A phenylalanine on a short helix, with acidic loop residues nearby, marks the binding site on the target, a RING-type domain-containing protein from Bacteroidota. The sequence used may represent only one domain of it.

Target sequence: MSQKFVECGQHGKQEMALICTHLAHSVSGDTPLGFHEHDEGDMGRPDAWCDQCNMVLDKAETEDELDEWFTSCDHKIVCVNCWDEVKIQNINTSDE

Starting design, a 64-residue minibinder: PFYNRFYIELKYLIIIIIEVKNGIYHVRFIDKNDPSRILLEEYDLSEREMSKYIPFIRKLIRQQ

Co-folded model of the target and the binder:
């Protein structure tokens, strides 16, 4: 049996989610960074990353390159409500 | 800027991550069978240093 949660200062006890640090820092910025997501089924929300991190991921061909991509994103754990706020701010509307 | 506290309870291990200041973390890996036994403890990790632990922690979660 396992339990995974965060005590978020703004939102209280919530499930965890994982985002790249670029997205984590984007909350105070004006320019959307893009938003890509993939659900591994092990967190409260899909993993998310910005366009810049996605371009690096698209180039990865080997297992070592995928590990390097994961490290280069400098991932941050946030609560699922923070994840939702980040998504709203960073959705690239030009694709819709 | 909100300080977060993360609790990850696995089969044999408890992982506690505490954001003590914005972008500064403490982390503990605790033996679940003997909670007085801290297996690993790191203080004052930067956001980048803490990020390097995340792939390892995630692998442990998936191995459950």
């Amino acid at each position: 049996m396992s339990q995974k949660f965060v005590e978020c200062g703004q939102h209280g006890k919530q499930e965890m989610a994982l985002i790249c640090t670029h997205l984590a820092h984007s909350v105070s910025g004006d320019t959307p960074l893009g938003f890509h997501e993939h659900d591994e089924g092990d967190m409260g929300r899909p993993d998310a990353w910005c366009d810049q991190c996605n371009m690096v991921l698209d180039k990865a061909e080997t297992e070592d390159e995928l590990d390097e991509w994961f490290t280069s994103c400098d991932h941050k754990i946030v609560c699922v409500n923070c994840w939702d706020e980040v998504k709203i701010q960073n959705i690239n509307t030009s694709d819709e | 800027p909100f300080y977060n506290r993360f609790y990850i309870e696995l089969k044999y291990l408890i992982i506690i991550i505490i954001e003590v200041k914005n972008g500064i973390y403490h982390v503990r890996f605790i033996d679940k069978n003997d909670p007085s036994r801290i297996l690993l403890e790191e203080y004052d990790l930067s956001e980048r240093e803490m990020s390097k632990y995340i792939p390892f922690i995630r692998k442990l979660i998936r191995q459950q």

The binder's first strand pairs through its backbone with the target at Q3, F5 and E7. The binder's helix runs past target H25, K76, D74 and F70 toward E40, D42 and D47. All structures and changes in binding described here come from computation, not experiment. Each candidate carries substitutions in the binder and is compared with the parent sequence, the best design up to that point.

## Candidate 1: positions 38, 47, 50 and 55

With I to T at position 38, E to D at 47, M to G at 50 and P to R at 55, the modelled interface deteriorates. No reliable binding geometry emerges. In the parent sequence, binder E47 hydrogen-bonds to target H25 and forms a salt bridge with K76, while binder P55 rests on target F70. Binder I38 and M50 make no lasting contact. Aspartate may be too short, and glycine may loosen the helix, but no single substitution can be blamed.

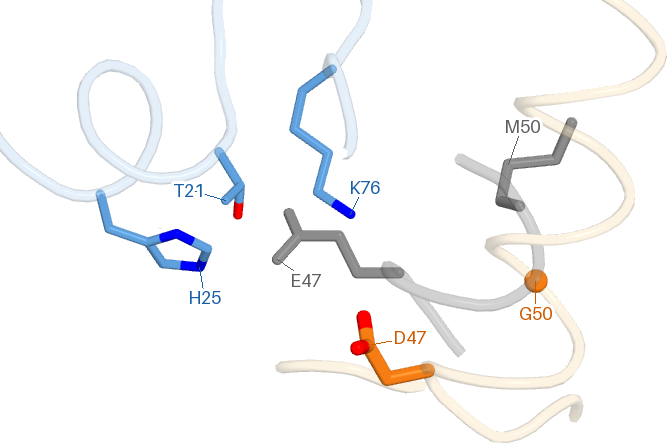
E to D at position 47 and M to G at 50 near target T21, H25 and K76, with old side chains gray, new ones orange and target residues blue. These views use one predicted model apiece and draw its polar contacts as dashes; only those that persist from model to model count as bonds in the text.

## Candidate 2: position 51

S to R at position 51 is predicted to destabilize the complex severely. This helical serine lies against target D74 and hydrogen-bonds to the backbone of target H75. Arginine might seem a good partner for the aspartate, yet the binder cannot be placed with confidence. The long side chain probably fits poorly where the helix comes so close to the target.

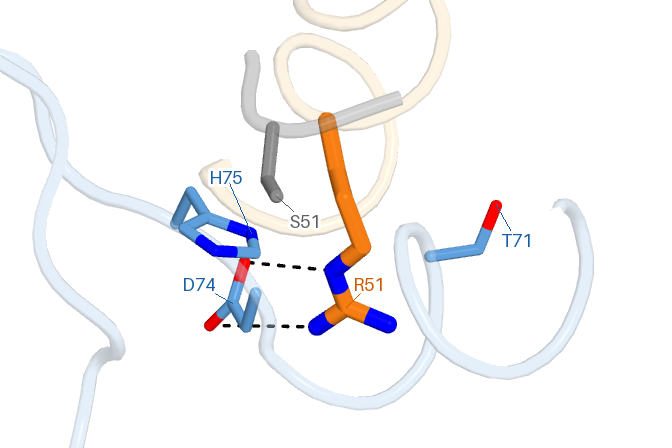
S to R at position 51, with target T71, D74 and H75.

## Candidate 3: position 51

S to V at position 51 makes the design less likely to bind, by the model, and leaves its placement uncertain. Valine is compact but has no hydroxyl to offer the backbone of target H75, and its branched shape is unfavorable in helices. Modest size alone appears insufficient here.

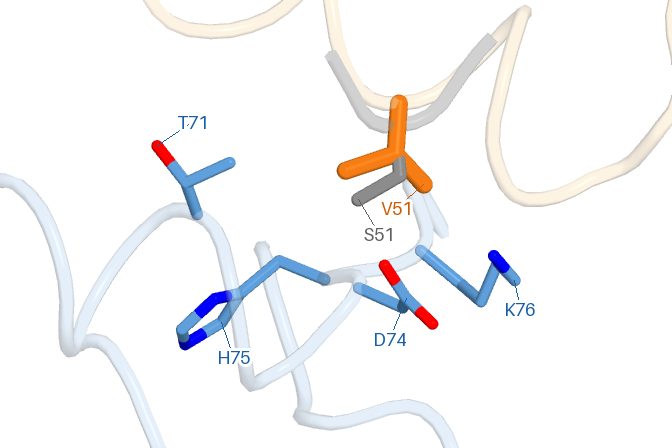
S to V at position 51, with target T71, D74, H75 and K76.

## Candidate 4: position 10

L to F at position 10 leaves the modelled interface essentially unchanged. Both side chains only graze target S2 from a binder loop, so the ring probably has little to gain. Binder R48 and R62 add packing on target D74 and D42, respectively, without clear benefit. The substitution is not kept.

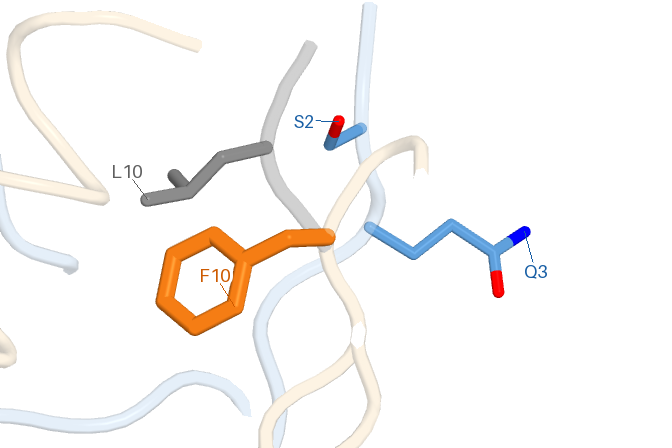
L to F at position 10, with target S2 and Q3.

## Candidate 5: position 51

The modelled interface deteriorates with S to P at position 51, and no dependable pose is found. Like valine, proline cannot reproduce the serine's hydrogen bond to the backbone of target H75. It also lacks a backbone amide hydrogen and may distort the binder's helix.

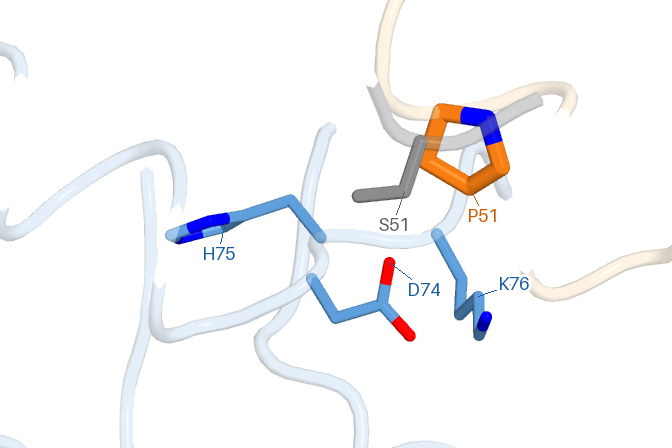
S to P at position 51, with target D74, H75 and K76.

## Candidate 6: position 58

R to E at position 58 yields a design far less likely to bind, by the model. From the binder's helix, R58 forms salt bridges with target D42 and D47 and lies across target F70. The variant has no well-defined pose. The likely cause is charge reversal, which turns attraction to these aspartates into repulsion.

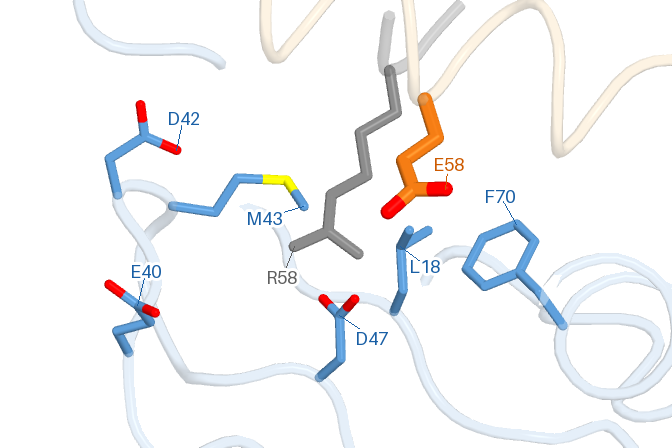
R to E at position 58, with target residues including D42, D47 and F70.

## Candidate 7: position 6

F to N at position 6 is predicted to destabilize the complex. The phenylalanine projects from the binder's first strand onto a hydrophobic patch formed by target V6, M16 and I77. With asparagine, the docking becomes uncertain, presumably because a small polar amide covers this patch poorly.

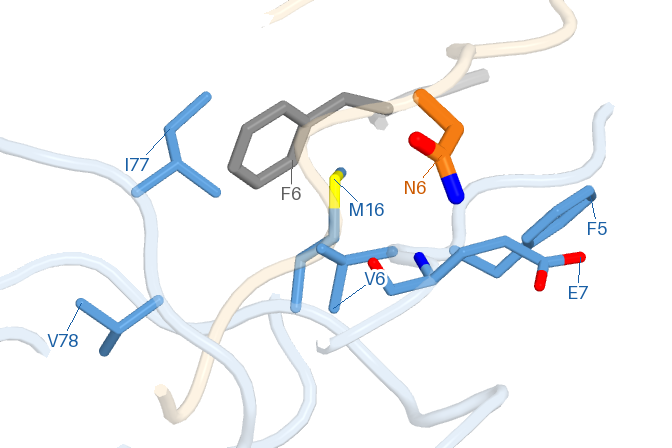
F to N at position 6, with the variant laid onto the earlier design's pose near target V6, M16 and I77.

## Candidate 8: position 25

Y to E at position 25 has no appreciable effect on predicted binding. The position, on the binder's third strand, only brushes target K76, and glutamate forms no salt bridge with it. Elsewhere, binder R48 and R62 gain packing on target D74 and D42, while binder I8 and I54 lose theirs on target K4 and H75. The parent sequence keeps its tyrosine.

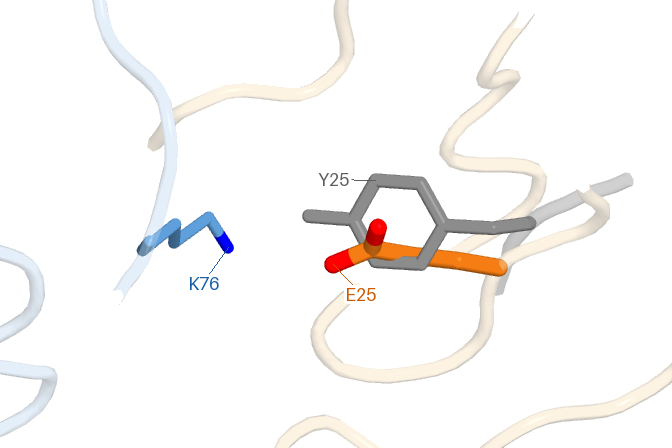
Y to E at position 25, with target K76.

## Candidate 9: position 62

With R to W at position 62, the modelled interface improves. Near the end of the binder's helix, salt bridges with target E40 and D42 give way to tryptophan packing against E40. Binder K59 also gains a salt bridge with target D67, and binder I61 reaches target M43. Exposed salt bridges often contribute little, so the broad ring and the neighboring contacts may outweigh their loss. This candidate becomes the parent sequence.

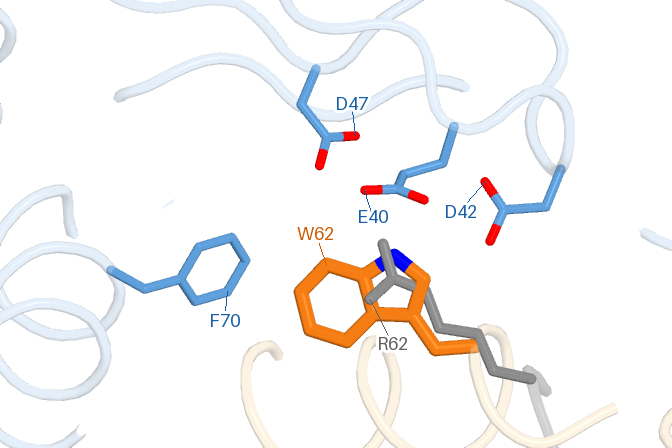
R to W at position 62, with target E40, D42, D47 and F70.

## Candidate 10: position 1

P to Q at position 1 is predicted to stabilize the complex. Neither residue holds a persistent contact with the target from the binder's N-terminal loop, so the contacts do not explain the gain. Q1 joins W62 in the parent sequence.

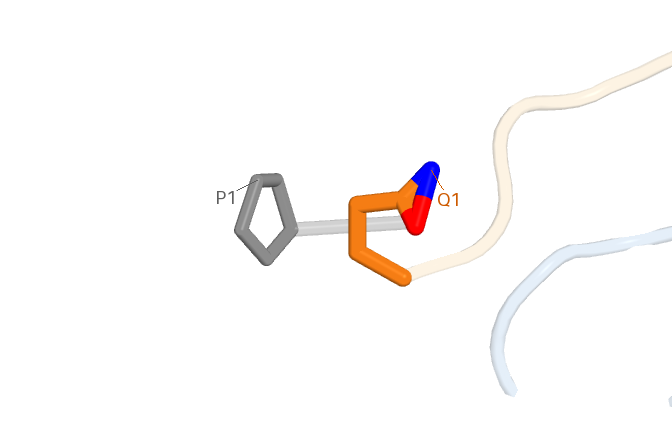
P to Q at position 1, with the old binder laid onto the new pose and no target residue close enough to be drawn.

## Candidate 11: positions 9, 25, 51 and 55

Combining E to T at position 9, Y to Q at 25, S to N at 51 and P to K at 55 makes the modelled interface deteriorate sharply. No convincing pose remains. In the parent sequence, binder E9 holds target S2 and Q3, Y25 grazes target K76, S51 meets target D74 and H75, and P55 sits on target F70 and T71. Both the strand and the helix contacts are exposed to change, and the effects cannot be separated.

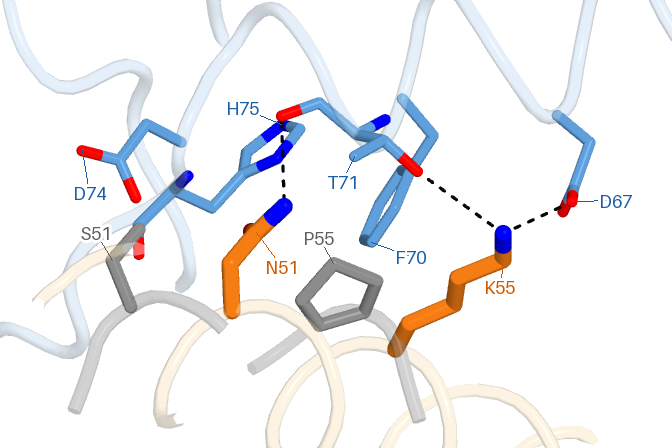
S to N at position 51 and P to K at 55, with target F70, T71, D74 and H75.

## Candidate 12: position 51

After S to H at position 51, the design is much less likely to bind, by the model. Histidine packs against and hydrogen-bonds to target K76, replacing the serine's contacts with target D74 and H75. Although binder R5 gains packing on target E7, binder N4 loses target V6 and G9, and binder F6 loses target M16. In this sequence, accommodating the ring seems to shift the binder at the expense of its strand contacts.

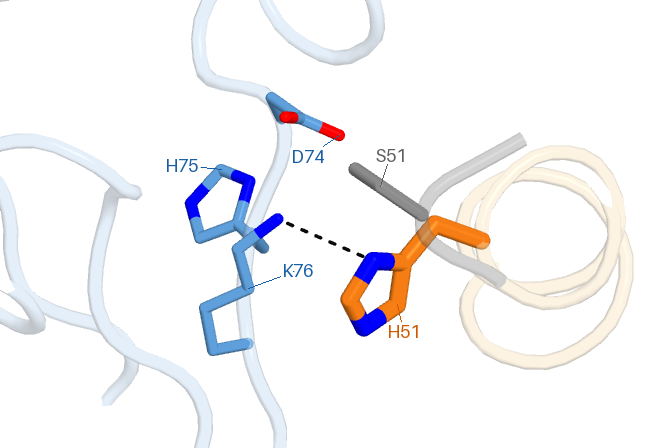
S to H at position 51, with target D74, H75 and K76.

## Candidate 13: positions 9, 10, 48 and 59

Together, E to R at position 9, L to F at 10, R to K at 48 and K to L at 59 are predicted to destabilize the complex greatly. The model finds no trustworthy arrangement. Binder L10 and R48 are marginal contacts in the parent sequence, and F10 alone was neutral earlier. Charge reversal at E9, which meets target S2 and Q3, is a plausible cause. So is removal of K59, which pairs with target D67 and touches F70, but neither is isolated.

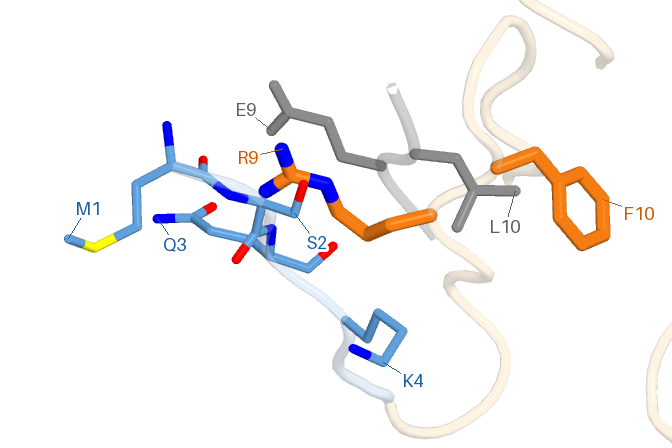
E to R at position 9 and L to F at 10, with the variant laid onto the earlier design's pose near target M1, S2, Q3 and K4.

## Candidate 14: position 58

R to K at position 58 causes the modelled interface to deteriorate. Lysine keeps the salt bridges with target D42 and D47 and the packing on L18 and F70, but loses M43. Binder I54 gains target L18, while binder I61 and W62 lose target M43 and E40. Positive charge appears to preserve the pose, but in this sequence the slimmer side chain may support the helix end less well.

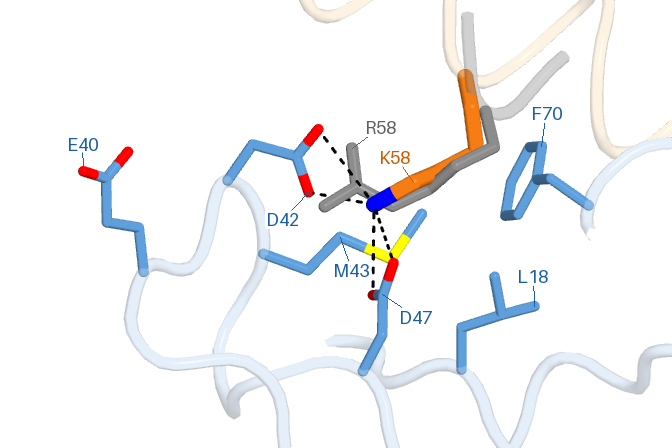
R to K at position 58, with target residues including L18, D42, M43, D47 and F70.

## Candidate 15: position 8

I to M at position 8 is predicted to destabilize the complex markedly. Binder I8 packs against target K4 and M16 from the paired strand, whereas the methionine variant cannot be docked reliably. Both residues are hydrophobic, which suggests that isoleucine's branched shape and preference for strands matter here.

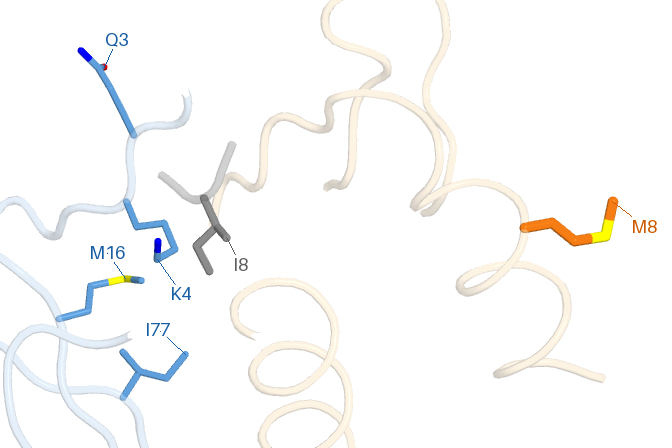
I to M at position 8, with the variant laid onto the earlier design's pose near target Q3, K4, M16 and I77.

## Candidate 16: position 2

With F to Y at position 2, the design is about as likely to bind as before, by the model. From the binder's N-terminal loop, tyrosine keeps the contact with target G9 and also reaches Q10. The added contact brings no evident advantage, and phenylalanine stays.

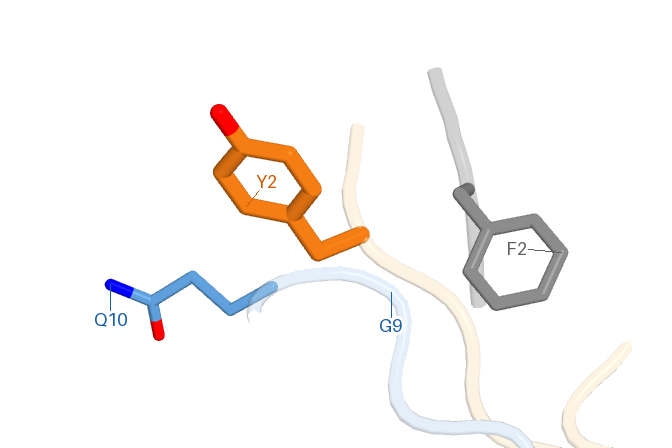
F to Y at position 2, with the old binder laid onto the new pose near target G9 and Q10.

## Candidate 17: positions 20, 45, 51 and 58

With V to D at position 20, L to R at 45, S to H at 51 and R to K at 58, the modelled interface improves. Binder H51 now hydrogen-bonds to target D74 and the backbone of T71, and packs on S72 and D74. Binder K58 retains the salt bridges with target D42 and D47 and lies against L18, D42 and F70. Binder F2 moves from target G9 to A24, K76 and V78, while the N4 hydrogen bond to target G9 and the K59 salt bridge to target D67 disappear.

H51 and K58 were each unfavorable alone, and strand positions 20 and 45 make no steady contact before or after. The combination may allow a different seating that suits the histidine, but no individual substitution can take the credit. All four enter the parent sequence.

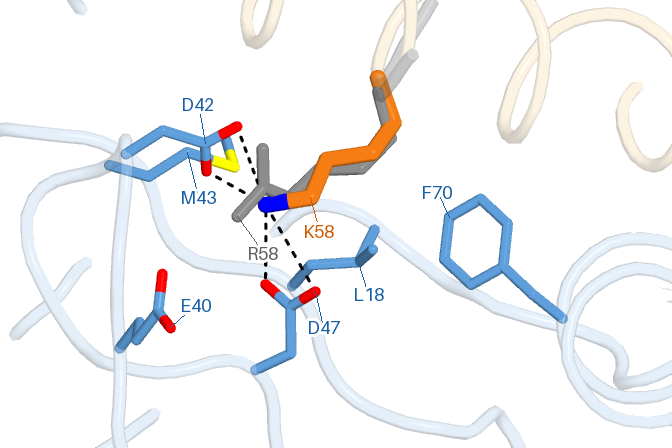
R to K at position 58, with target residues including L18, D42, D47 and F70.

## Candidate 18: position 5

R to Y at position 5 leaves the design far less likely to bind, by the model, with no credible pose. Binder R5 pairs with target E7 through the backbone, which tyrosine could also do, so this contact does not explain the loss. A positive charge near the glutamate may help.

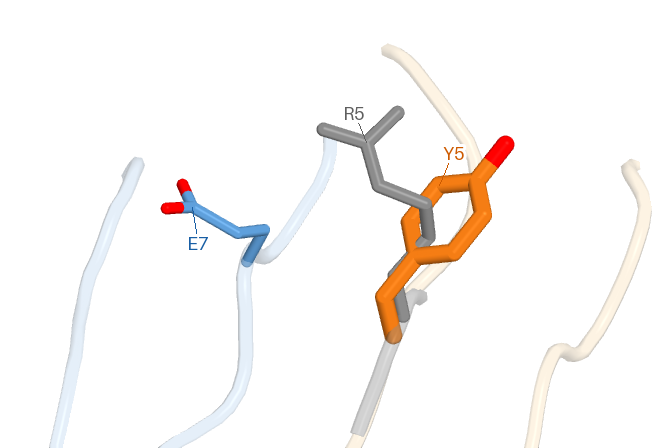
R to Y at position 5, with the variant laid onto the earlier design's pose near target E7.

## Candidate 19: position 59

The modelled interface deteriorates sharply with K to N at position 59. Binder K59 now only skims target T71, and asparagine makes no lasting contact. Binder I8 also loses target K4, and I61 loses target M43. The local change hardly accounts for so large an effect, although asparagine's low helix propensity may contribute. Lysine is retained.

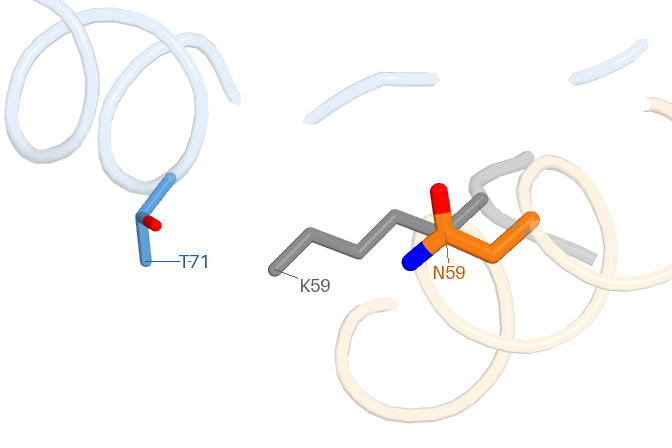
K to N at position 59, with target T71.

## The resulting design

Candidate 17 is the best design overall, carrying Q1, D20, R45, H51, K58 and W62. Its interface is modelled with confidence, and it is far more likely to bind than the starting design, by the model.

Final sequence: QFYNRFYIELKYLIIIIIEDKNGIYHVRFIDKNDPSRILLEEYDRSEREMHKYIPFIKKLIWQQ

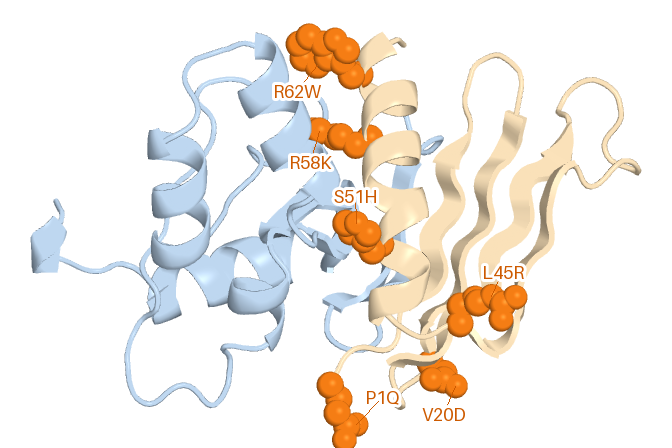
The whole final complex, with the target pale blue, the binder pale orange and side chains that differ from the start as orange spheres.

The predictions favor a binder that pairs a strand with target Q3, F5 and E7 and lays a helix across F70. On that strand, they favor a large hydrophobic residue at position 6 over target V6, M16 and I77, isoleucine at position 8 against target K4 and M16, and arginine over tyrosine at position 5.

On the helix, position 58 calls for a positive charge facing target D42 and D47, and tryptophan is preferred to arginine at position 62. Position 51 suits a hydrogen-bonding side chain that fits beside target D74: serine, or histidine when accompanied by the other substitutions of candidate 17. The final model also uses binder E19 and E47 against target K76, and binder I54 and P55 against target I77 and F70, respectively, though none was tested alone.

The predictions argue against a negative charge at position 58, asparagine at 6 or 59, methionine at 8, and arginine, valine or proline at 51. They also favor judging H51 and K58 within the full sequence, since either one alone is predicted to destabilize the complex.